# Reading an interface on a YbaK-like bacterial domain

The target is a YbaK/prolyl-tRNA synthetase associated region from Bacteria, possibly one domain of a longer protein. Domains of this family are known for clearing wrongly charged tRNAs.

Target sequence: MNDIYKILKDLGISFKEYNHPAVFTVEEALLHKGEIDGAKIKNLFLRNKKGDKHFLFITDAFKDIDLKKLSEVTGERKLGFASLERLQKYLKLTPGSVSPLGIINDVSKEVTILLDKELLYNNDKLNFHPNINTSTIQISKDDFYKFLRWAGNEVKEIEI

The site mixes two characters. Leu67, Phe81, Leu84 and Leu87 offer greasy surface, while Arg47, Lys49, Lys78 and Arg86 bring positive charge. Asp64 and Glu85 add a little negative charge.

The binder is a 64-residue miniprotein. Helix 1 (roughly residues 8 to 20) and helix 2 (roughly 24 to 40) face the target.

Starting binder: MELFEDDDEFMRFMYRASMYGLTEEEEDVLFDIPEDHSFKGKPFTKEQKDFLRRLKRRLRRLGV

Modelled complex:
Amino acid sequence: MNDIYKILKDLGISFKEYNHPAVFTVEEALLHKGEIDGAKIKNLFLRNKKGDKHFLFITDAFKDIDLKKLSEVTGERKLGFASLERLQKYLKLTPGSVSPLGIINDVSKEVTILLDKELLYNNDKLNFHPNINTSTIQISKDDFYKFLRWAGNEVKEIEI
Amino acid sequence: MELFEDDDEFMRFMYRASMYGLTEEEEDVLFDIPEDHSFKGKPFTKEQKDFLRRLKRRLRRLGV
């Protein structure tokens, strides 16, 4: 968490930070949506059947999950949700702290990023929690691409 | 005796479960369930229902 602000500054990425009451439910997020523009994002950590390939799917927080379409796009026969042990192994994240910024911990660049084109086409600004649910960080779409290019993982932009 | 009102509720539950931690055993048991239920239209088996009920209880105790 503390490293996110340093990384953004070192990359020359401007960001806004909004402090707010804790957001625990989708309904609470909807109440605050009108006060903060741009998309709220979420990320899903997935694996293939064999368990030798891992994916981080980044999309709009309110988008419905379609694992079949995700498996088709990746060329995998089937995708499923990965365990906490896999999350800790590949991204060094703990329970309840899943973040797209966790990709910086994938030193070997083994995780493939699946980036929802609709998210980026429809939004010029993206919002996410920086590991705490009382803060939201907003960055531009172009700067999010800059962050992903810096991270160095394979990125597949997908239509889902 | 519906575990979930619809497939969207089931998938939201699976997402929450993954965020707060699936064990390796839970991961393997759960790997096929979304496709079998959501895309192939198969009802949950008795074993799957029992497993999902236990998982719901565990997550409730965690405040999830």
């Amino acid at each position: 968490m503390n490293d996110i602000y340093k990384i953004l500054k070192d990359l020359g990425i401007s960001f806004k930070e909004y402090n707010h009451p804790a957001v625990f439910t989708v309904e609470e997020a909807l109440l605050h949506k009108g006060e903060i523009d741009g998309a709220k994002i979420k990320n899903l950590f997935l694996r293939n059947k064999k368990g030798d390939k891992h994916f981080l799917f980044i999309t709009d927080a309110f988008k419905d999950i379609d694992l079949k379409k995700l498996s088709e796009v990746t060329g995998e026969r089937k995708l499923g949700f990965a365990s906490l042990e896999r999350l800790q192994k590949y991204l060094k994240l703990t329970p309840g702290s899943v973040s797209p910024l966790g990709i910086i911990n994938d030193v070997s660049k083994e995780v493939t990023i699946l980036l929802d084109k609709e998210l980026l086409y429809n939004n010029d600004k993206l919002n996410f929690h920086p590991n705490i649910n009382t803060s939201t960080i907003q960055i531009s779409k172009d700067d999010f691409y800059k962050f992903l290019r810096w991270a160095g993982n394979e990125v597949k932009e997908i239509e889902i | 005796m519906e575990l979930f009102e619809d497939d969207d509720e089931f998938m939201r539950f699976m997402y929450r479960a993954s965020m707060y931690g699936l064990t390796e055993e839970e991961e393997d048991v759960l790997f096929d369930i979304p496709e079998d239920h959501s895309f192939k239209g198969k009802p949950f088996t008795k074993e799957q229902k029992d497993f999902l009920r236990r998982l719901k209880r565990r997550l409730r105790r965690l405040g999830v």

Structures and outcomes alike are computed by a prediction model; no assay has measured any of this. Each design below is compared with the template, meaning the best design so far.

## 1. F39H

Does F39H, on the binder's second helix, compromise recognition of the target? No, predicted recognition improves, and His39 joins the template. Phe39 sits against the target's Asp66, Leu67 and Lys68, whereas His39 keeps only Lys68. Fewer contacts don't explain a gain. Perhaps a more polar ring is simply more at ease beside charged residues.

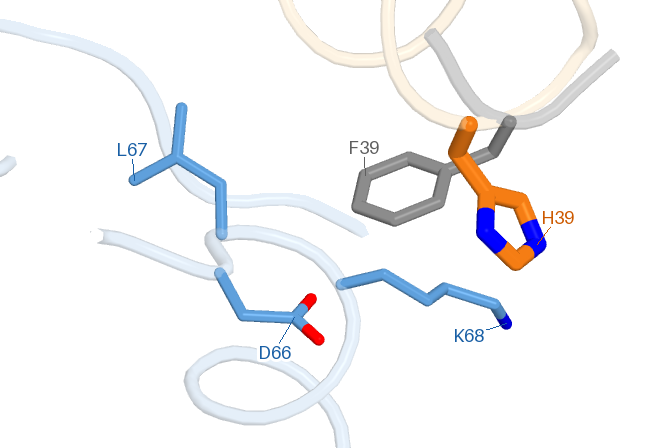
Close-up of F39H with the old side chain in gray, the new one in orange and target residues Asp66, Leu67 and Lys68 in blue. The close-ups each come from a single predicted structure, whose polar contacts are dashed; a bond that most other predictions lack is treated as absent in the text.

## 2. L3G, F10R, E27D and F31Y

What happens to binding when these four swaps go in together? It likely goes down, so the template stays. Binder residues 3 and 10 have no steady target contact before or after. Glu27 pairs with the target's Arg47 and Arg86 and hydrogen-bonds to the backbone of Ser83; Asp27 keeps only the Arg47 pairing and leans on Phe81. Phe31 spans Arg47 to Gly80, while Tyr31 keeps just Lys78. Asp's shorter reach may contribute, but the swaps can't be separated.

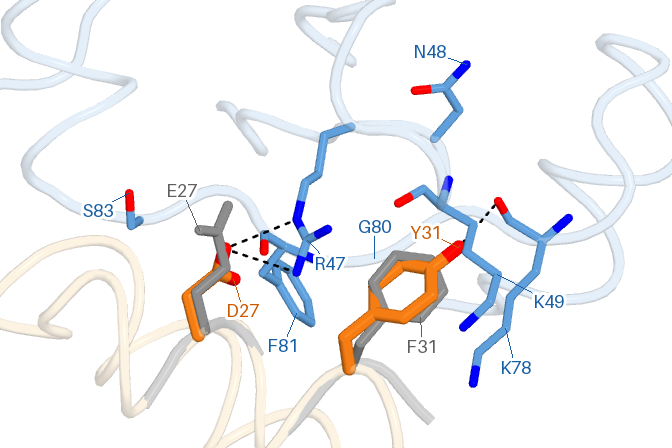
Close-up of F31Y and E27D, with target residues including Arg47, Lys49, Lys78, Phe81 and Ser83.

## 3. L22I

Is L22I, in the loop between the helices, harmful or helpful to the complex? Neither; the prediction is roughly neutral, and Leu22 stays in the template. Both residues keep a backbone-to-backbone hydrogen bond with the target's Leu84. Ile22 also touches Phe81, Ala82 and Ser83, without a visible payoff. The shared backbone bond probably matters more here than the side chain's shape.

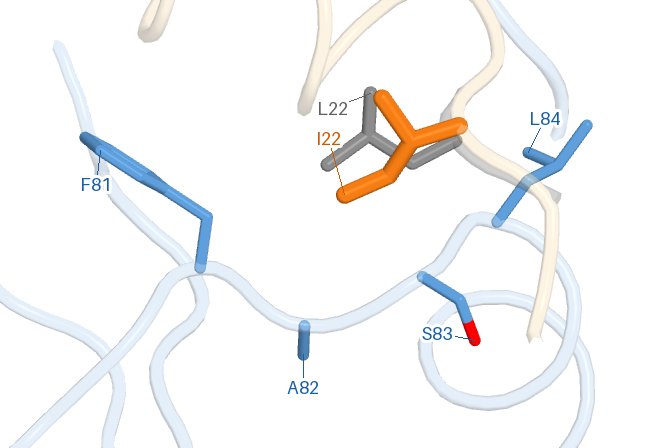
Close-up of L22I, with target residues Phe81, Ala82, Ser83 and Leu84.

## 4. S18G, E27Q, D28W and F31M

What would you expect if these four swaps were applied to the binder and then tested against the target? Expect much weaker binding, according to the prediction; the template is unchanged. In the template, Ser18 touches the target's Phe81, Glu27 pairs with Arg47 and Arg86, Asp28 pairs with Arg47, and Phe31 covers Arg47 through Gly80. The new complex isn't modelled reliably enough to read its contacts. Two of the swaps remove negative charge facing arginines, a plausible part of the cost, though no single swap can be blamed.

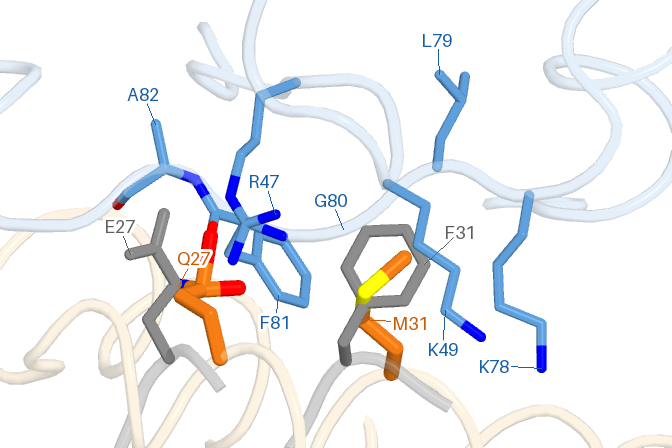
Close-up of F31M and E27Q, with target residues including Arg47, Lys49, Lys78 and Phe81.

## 5. M14V

Is binding better after M14V on helix 1, or not? Not better; it is predicted to be about unchanged, and Met14 stays. Met and Val both rest against the target's Phe81. Nearby, the binder's Met11 loses Phe81 while its Glu35 gains a salt bridge with Lys78. One greasy side chain replaces another, which may be why little changes.

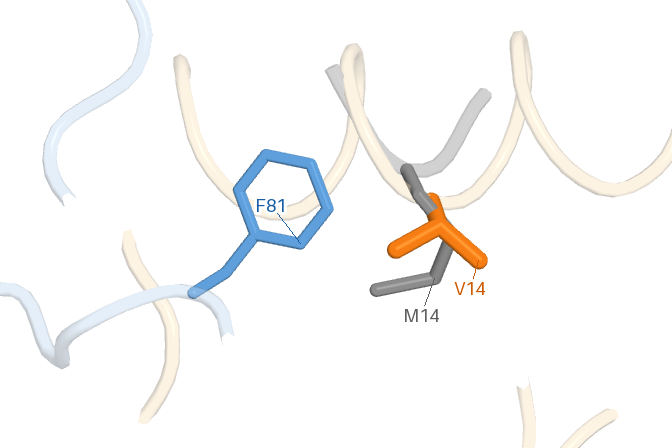
Close-up of M14V, with target residue Phe81.

## 6. L22S

Does L22S compromise recognition of the target? No, predicted recognition is about the same, and the template keeps Leu22. Here the backbone bond to the target's Leu84 disappears, and Ser22 has no steady contact. The whole binder shifts: Met19 gives up its backbone bond to Gly96 but reaches Leu84 and Leu87, and Tyr15 moves from Lys42 to Phe81. New contacts may offset the lost ones.

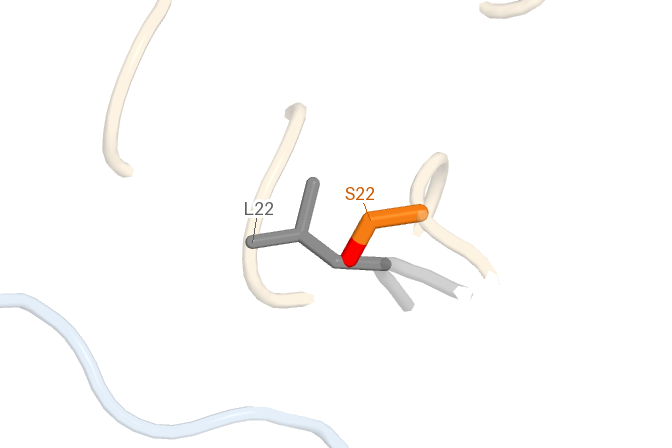
Close-up of L22S, with the old binder laid onto the new pose and no target residue close enough to be drawn.

## 7. D8F, Y15F, E27R and H39E

What happens to binding in the variant carrying these four swaps? It likely goes down, and by a lot, so none is carried forward. Asp8 lies near the target's Asp64, Tyr15 touches Lys42, Leu44 and Ile65 and hydrogen-bonds to the backbone of Asn43, and His39 rests on Lys68. Glu27 pairs with Arg47 and Arg86. The new contacts can't be trusted, but Arg27 would bring positive charge toward those arginines, where repulsion is a reasonable suspicion.

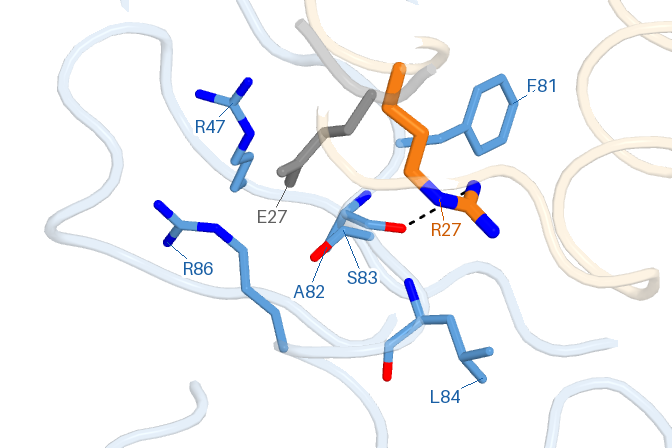
Close-up of E27R, with target residues including Arg47, Phe81, Ser83 and Arg86.

## 8. Y20Q, L22F, F31E and H39Y

Is this set of swaps harmful or helpful to the complex with the target? Neither; the prediction is roughly neutral, and the template stands. The pose shifts. Gln20 only grazes the target's Pro95, while Phe22 keeps the Leu84 backbone bond and adds Phe81. Glu31 trades Phe31's broad coverage for a salt bridge with Lys49. Tyr39 touches Leu67, Lys68 and Lys78 and hydrogen-bonds to Ser71 and to the backbone of Leu67 and Leu79. However, the binder's Asp28 and Asp32 lose their salt bridges, so gains and losses may cancel.

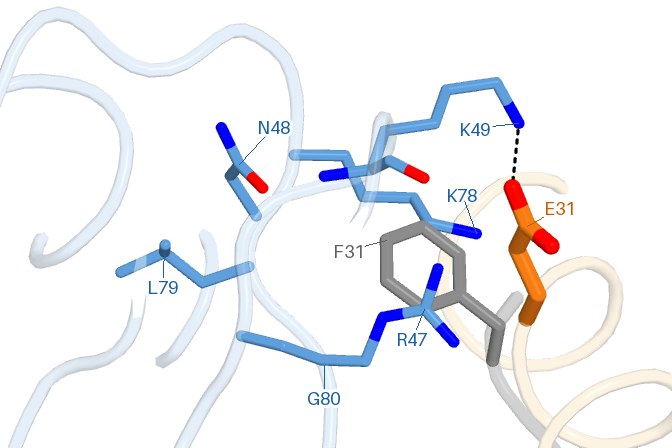
Close-up of F31E, with target residues Arg47, Asn48, Lys49, Lys78, Leu79 and Gly80.

## 9. Y15G, L22V, D28E and F31H

What would you expect if these swaps were made and the design met the target? Expect far weaker binding, by the prediction, and no change to the template. Tyr15 contacts Leu44 and Ile65, Asp28 pairs with Arg47, and Phe31 covers the stretch from Arg47 to Gly80. The new arrangement is too uncertain to interpret. Gly15 has no side chain to replace Tyr15's contacts, which may hurt, but the four swaps can't be untangled.

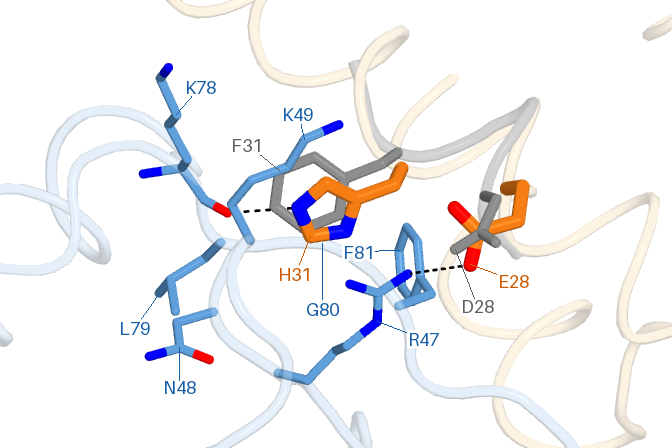
Close-up of F31H and D28E, with target residues including Arg47, Lys49, Lys78 and Phe81.

## 10. Y15R, F31M, E35V and D36N

Is binding better after these four swaps, or not? Not; it is predicted to be worse, and the template holds. Arg15 still touches the target's Lys42 and Leu44 but loses Ile65 and the bond to Asn43's backbone. Met31 gives up Arg47 and Asn48. Val35 moves from Lys78 to Leu67, and Asn36 loses Asp36's salt bridge with Lys78. Less negative charge beside that lysine may be part of the cost.

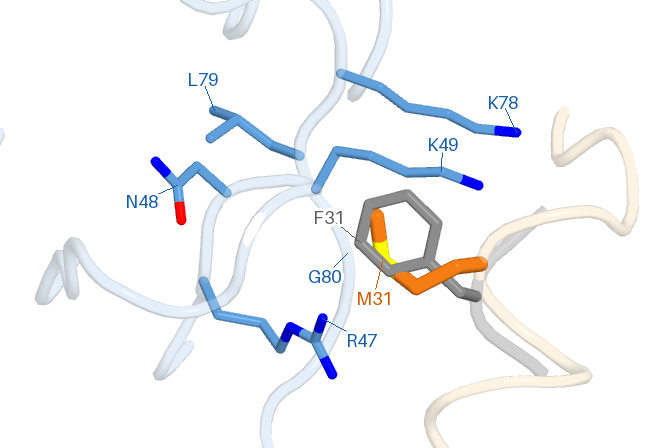
Close-up of F31M, with target residues Arg47, Asn48, Lys49, Lys78, Leu79 and Gly80.

## 11. E27D, F31Y, P34Q and K40D

Do these helix 2 swaps compromise recognition of the target? No, predicted recognition improves, and all four enter the template. Asp27 now only skims Arg47 and Ser83. Tyr31 still touches Arg47, Lys49 and Gly80, and its side chain hydrogen-bonds to the backbone of Arg47, Asn48, Lys78 and Gly80. Gln34 keeps Leu67 and bonds to Phe81's backbone. Asp40 forms a salt bridge with Lys78, where Lys40 had placed like charge, a likely benefit. E27D and F31Y also appeared in the weaker second design, so context matters.

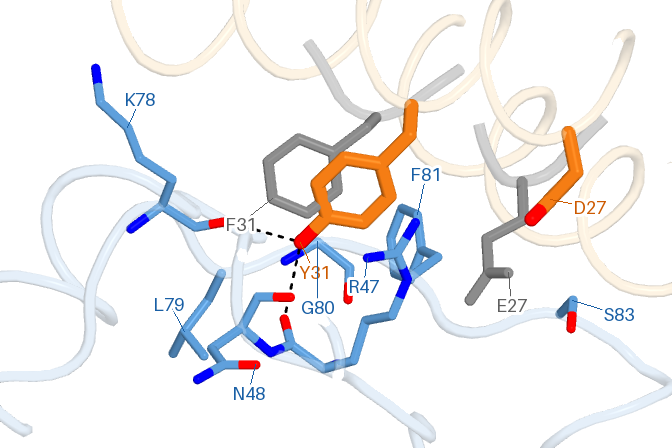
Close-up of F31Y and E27D, with target residues including Arg47, Asn48, Lys78, Gly80 and Phe81.

## 12. M11W, M14V, Y15I and Q34F

What happens to binding with these four swaps? It likely drops sharply, leaving the template as it was. Trp11 touches the same Ile65, Leu67 and Phe81 as Met11, and Val14 stays on Phe81. Ile15 keeps Phe81 but loses Leu44 and the bond to Asn43's backbone. Phe34 touches Leu67, Gly80 and Phe81 without Gln34's backbone bond. So much contact survives that the contacts don't explain the size of the drop.

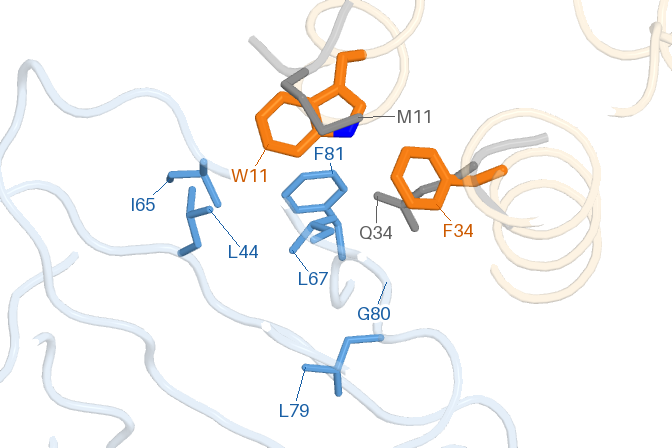
Close-up of Q34F and M11W, with target residues including Ile65, Leu67, Gly80 and Phe81.

## 13. S38I

Is S38I, late in helix 2, harmful or helpful to the complex? Harmful, according to the prediction, so Ser38 stays. Ser38 rests on the target's Leu67; Ile38 merely brushes Leu67 and Lys68. Tyr31 loses three of its backbone bonds, although Asp27 and Asp28 gain salt bridges with Arg86 and Arg47. The bulkier side chain may fit poorly at this spot.

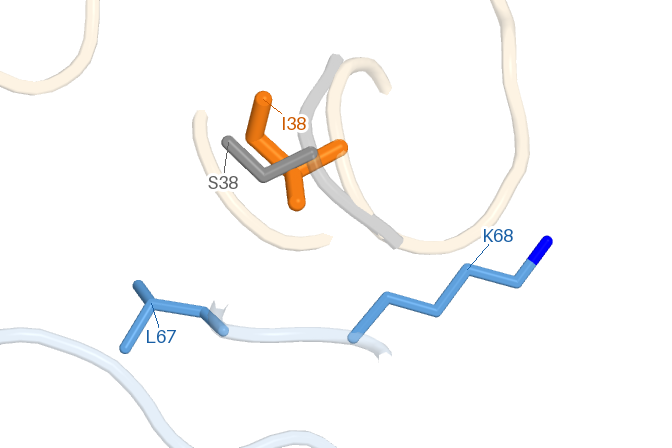
Close-up of S38I, with target residues Leu67 and Lys68.

## 14. D8E, M11K, R12A and E35M

What would you expect if these swaps were tested against the target? Expect much weaker binding, as predicted; the template survives intact. Asp8 sits near the target's Asp64, Met11 lies on Ile65, Leu67 and Phe81, Arg12 grazes the target's Glu27, and Glu35 pairs with Lys49 and Lys78. The new contacts aren't dependable. Lys11 would put charge among greasy residues, one possible problem among four swaps.

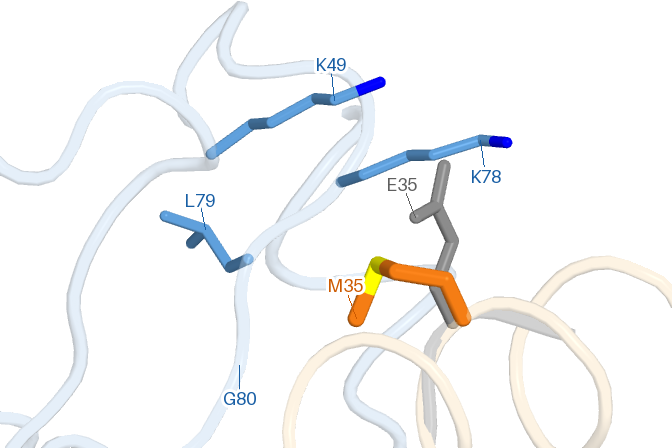
Close-up of E35M, with target residues Lys49, Lys78, Leu79 and Gly80.

## 15. Y15V, G21F, Q34E and H39W

Is binding better after these four swaps, or not? It's much worse, by the prediction, and none is kept. Val15 retains Leu44 and Phe81 but not the bond to Asn43's backbone. Phe21 loses Gly21's light touch on Leu84. Glu34 gains a salt bridge with Lys78 yet gives up its predecessor's contacts with Leu67, Gly80 and Phe81's backbone. Trp39 holds Leu67 and Lys78 but loses the bond to Leu79's backbone. These mixed changes don't account for so large a fall.

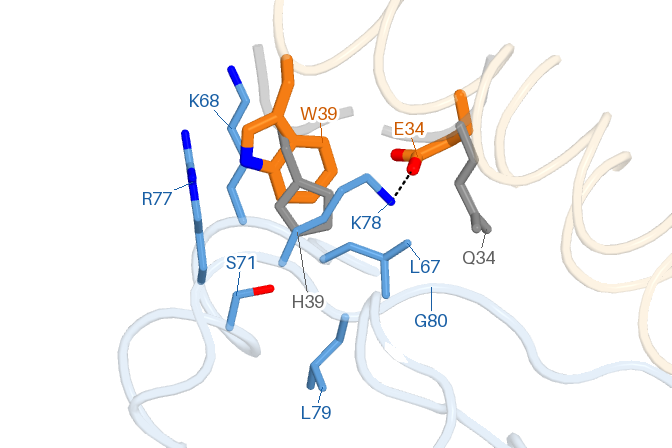
Close-up of H39W and Q34E, with target residues including Leu67, Lys68, Lys78 and Leu79.

## 16. R12K, D27N, Y31L and H39L

Do these swaps compromise recognition of the target? Yes, predicted recognition is compromised, and the template remains. Lys12 loses the light contact with the target's Glu27. Asn27 hydrogen-bonds to Arg47 and to Phe81's backbone. Leu31 still covers Arg47, Lys49 and Gly80 but makes none of Tyr31's hydrogen bonds, and Leu39 loses His39's bond to Leu79's backbone. Leucine's side chain can't hydrogen-bond, which may explain part of the loss.

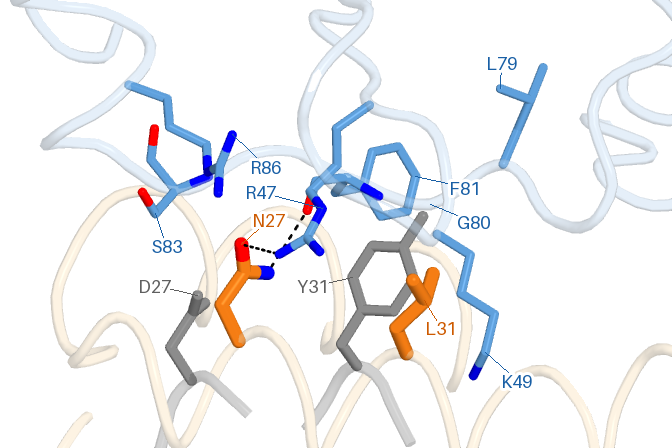
Close-up of Y31L and D27N, with target residues including Arg47, Lys49, Gly80 and Ser83.

## 17. E5K, Y15I, H37Y and V64I

What happens to binding with this set? It likely goes up, and all four swaps join the template. Residues 5, 37 and 64 have no steady target contact before or after. Ile15 keeps Tyr15's hold on Leu44 and Phe81 while dropping the bond to Asn43's backbone. A greasy side chain suits those neighbors, but the contacts don't show where the gain comes from.

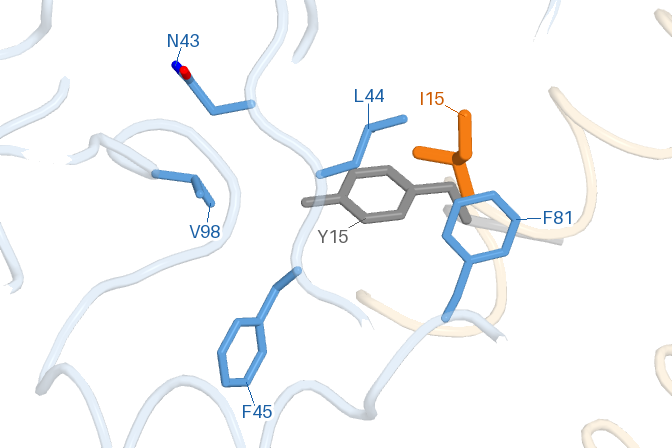
Close-up of Y15I, with target residues including Asn43, Leu44 and Phe81.

## 18. D8T, G21A, E24P and E35K

Are these four swaps harmful or helpful to the complex? Helpful, by prediction, and the template takes them all. Thr8 replaces like charge near the target's Asp64 with a hydrogen bond, a likely improvement. Ala21 loses a faint touch on Leu84, and Pro24 gains contact with Glu85. Lys35 still lies along Lys49 and Lys78 but no longer forms salt bridges, which makes its place in a better design surprising. Elsewhere, Asp27 regains Arg86, while Tyr31 loses three backbone bonds.

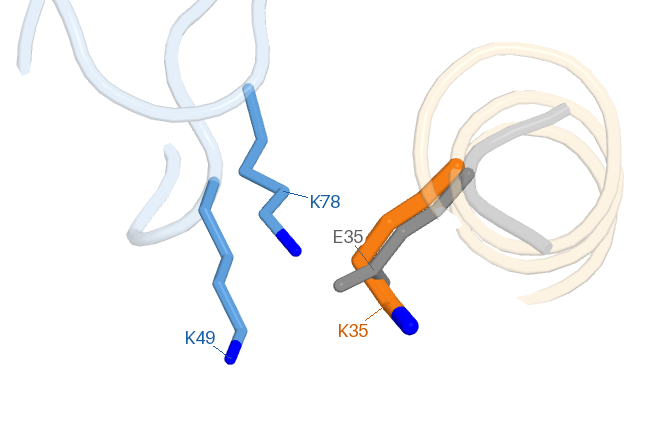
Close-up of E35K, with target residues Lys49 and Lys78.

This last design is the overall best, predicted to be far better than the start.

Final binder: MELFKDDTEFMRFMIRASMYALTPEEDDVLYDIQKDYSHDGKPFTKEQKDFLRRLKRRLRRLGI

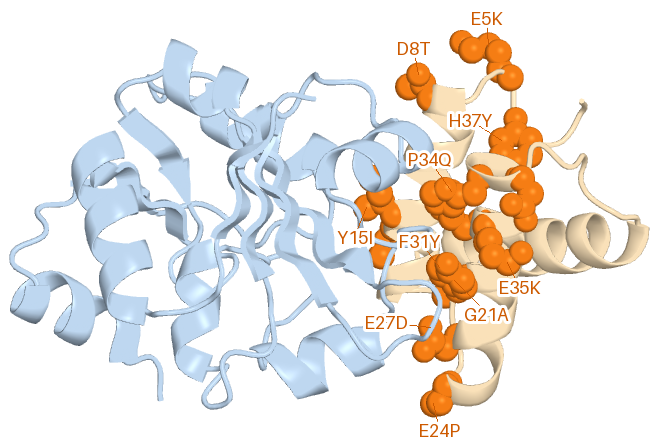
The whole final complex, with the target in pale blue, the binder in pale orange and the side chains that differ from the start as orange spheres.

## What this target wants from a binder

The predictions favor a greasy face on helix 1. Met11, Met14, Ile15 and Met19 cover Leu67, Phe81, Leu84 and Leu87. Val14 is tolerated on its own, but Ile15 appears in both a much weaker design and a better one, so its value depends on company. At position 8, Thr looks more suitable than an acid beside Asp64.

Helix 2 needs acids facing the target's basic residues: Asp27 and Asp28 toward Arg47, with Asp27 also reaching Arg86, and Asp40 toward Lys78. Lys35 is the exception, and it was never tested alone. Tyr31 combines broad contact with backbone hydrogen bonds, though it also appeared in a weaker design. His39 has the clearest support, since F39H was tried alone.

Position 22 is forgiving: Ile and Ser each leave the prediction about level. Position 38 is less so, and Ile there is best avoided. Other choices to treat warily are Arg at 27, Lys at 11, and Leu at 31 or 39. All of those come from combined swaps, so they are cautions rather than verdicts.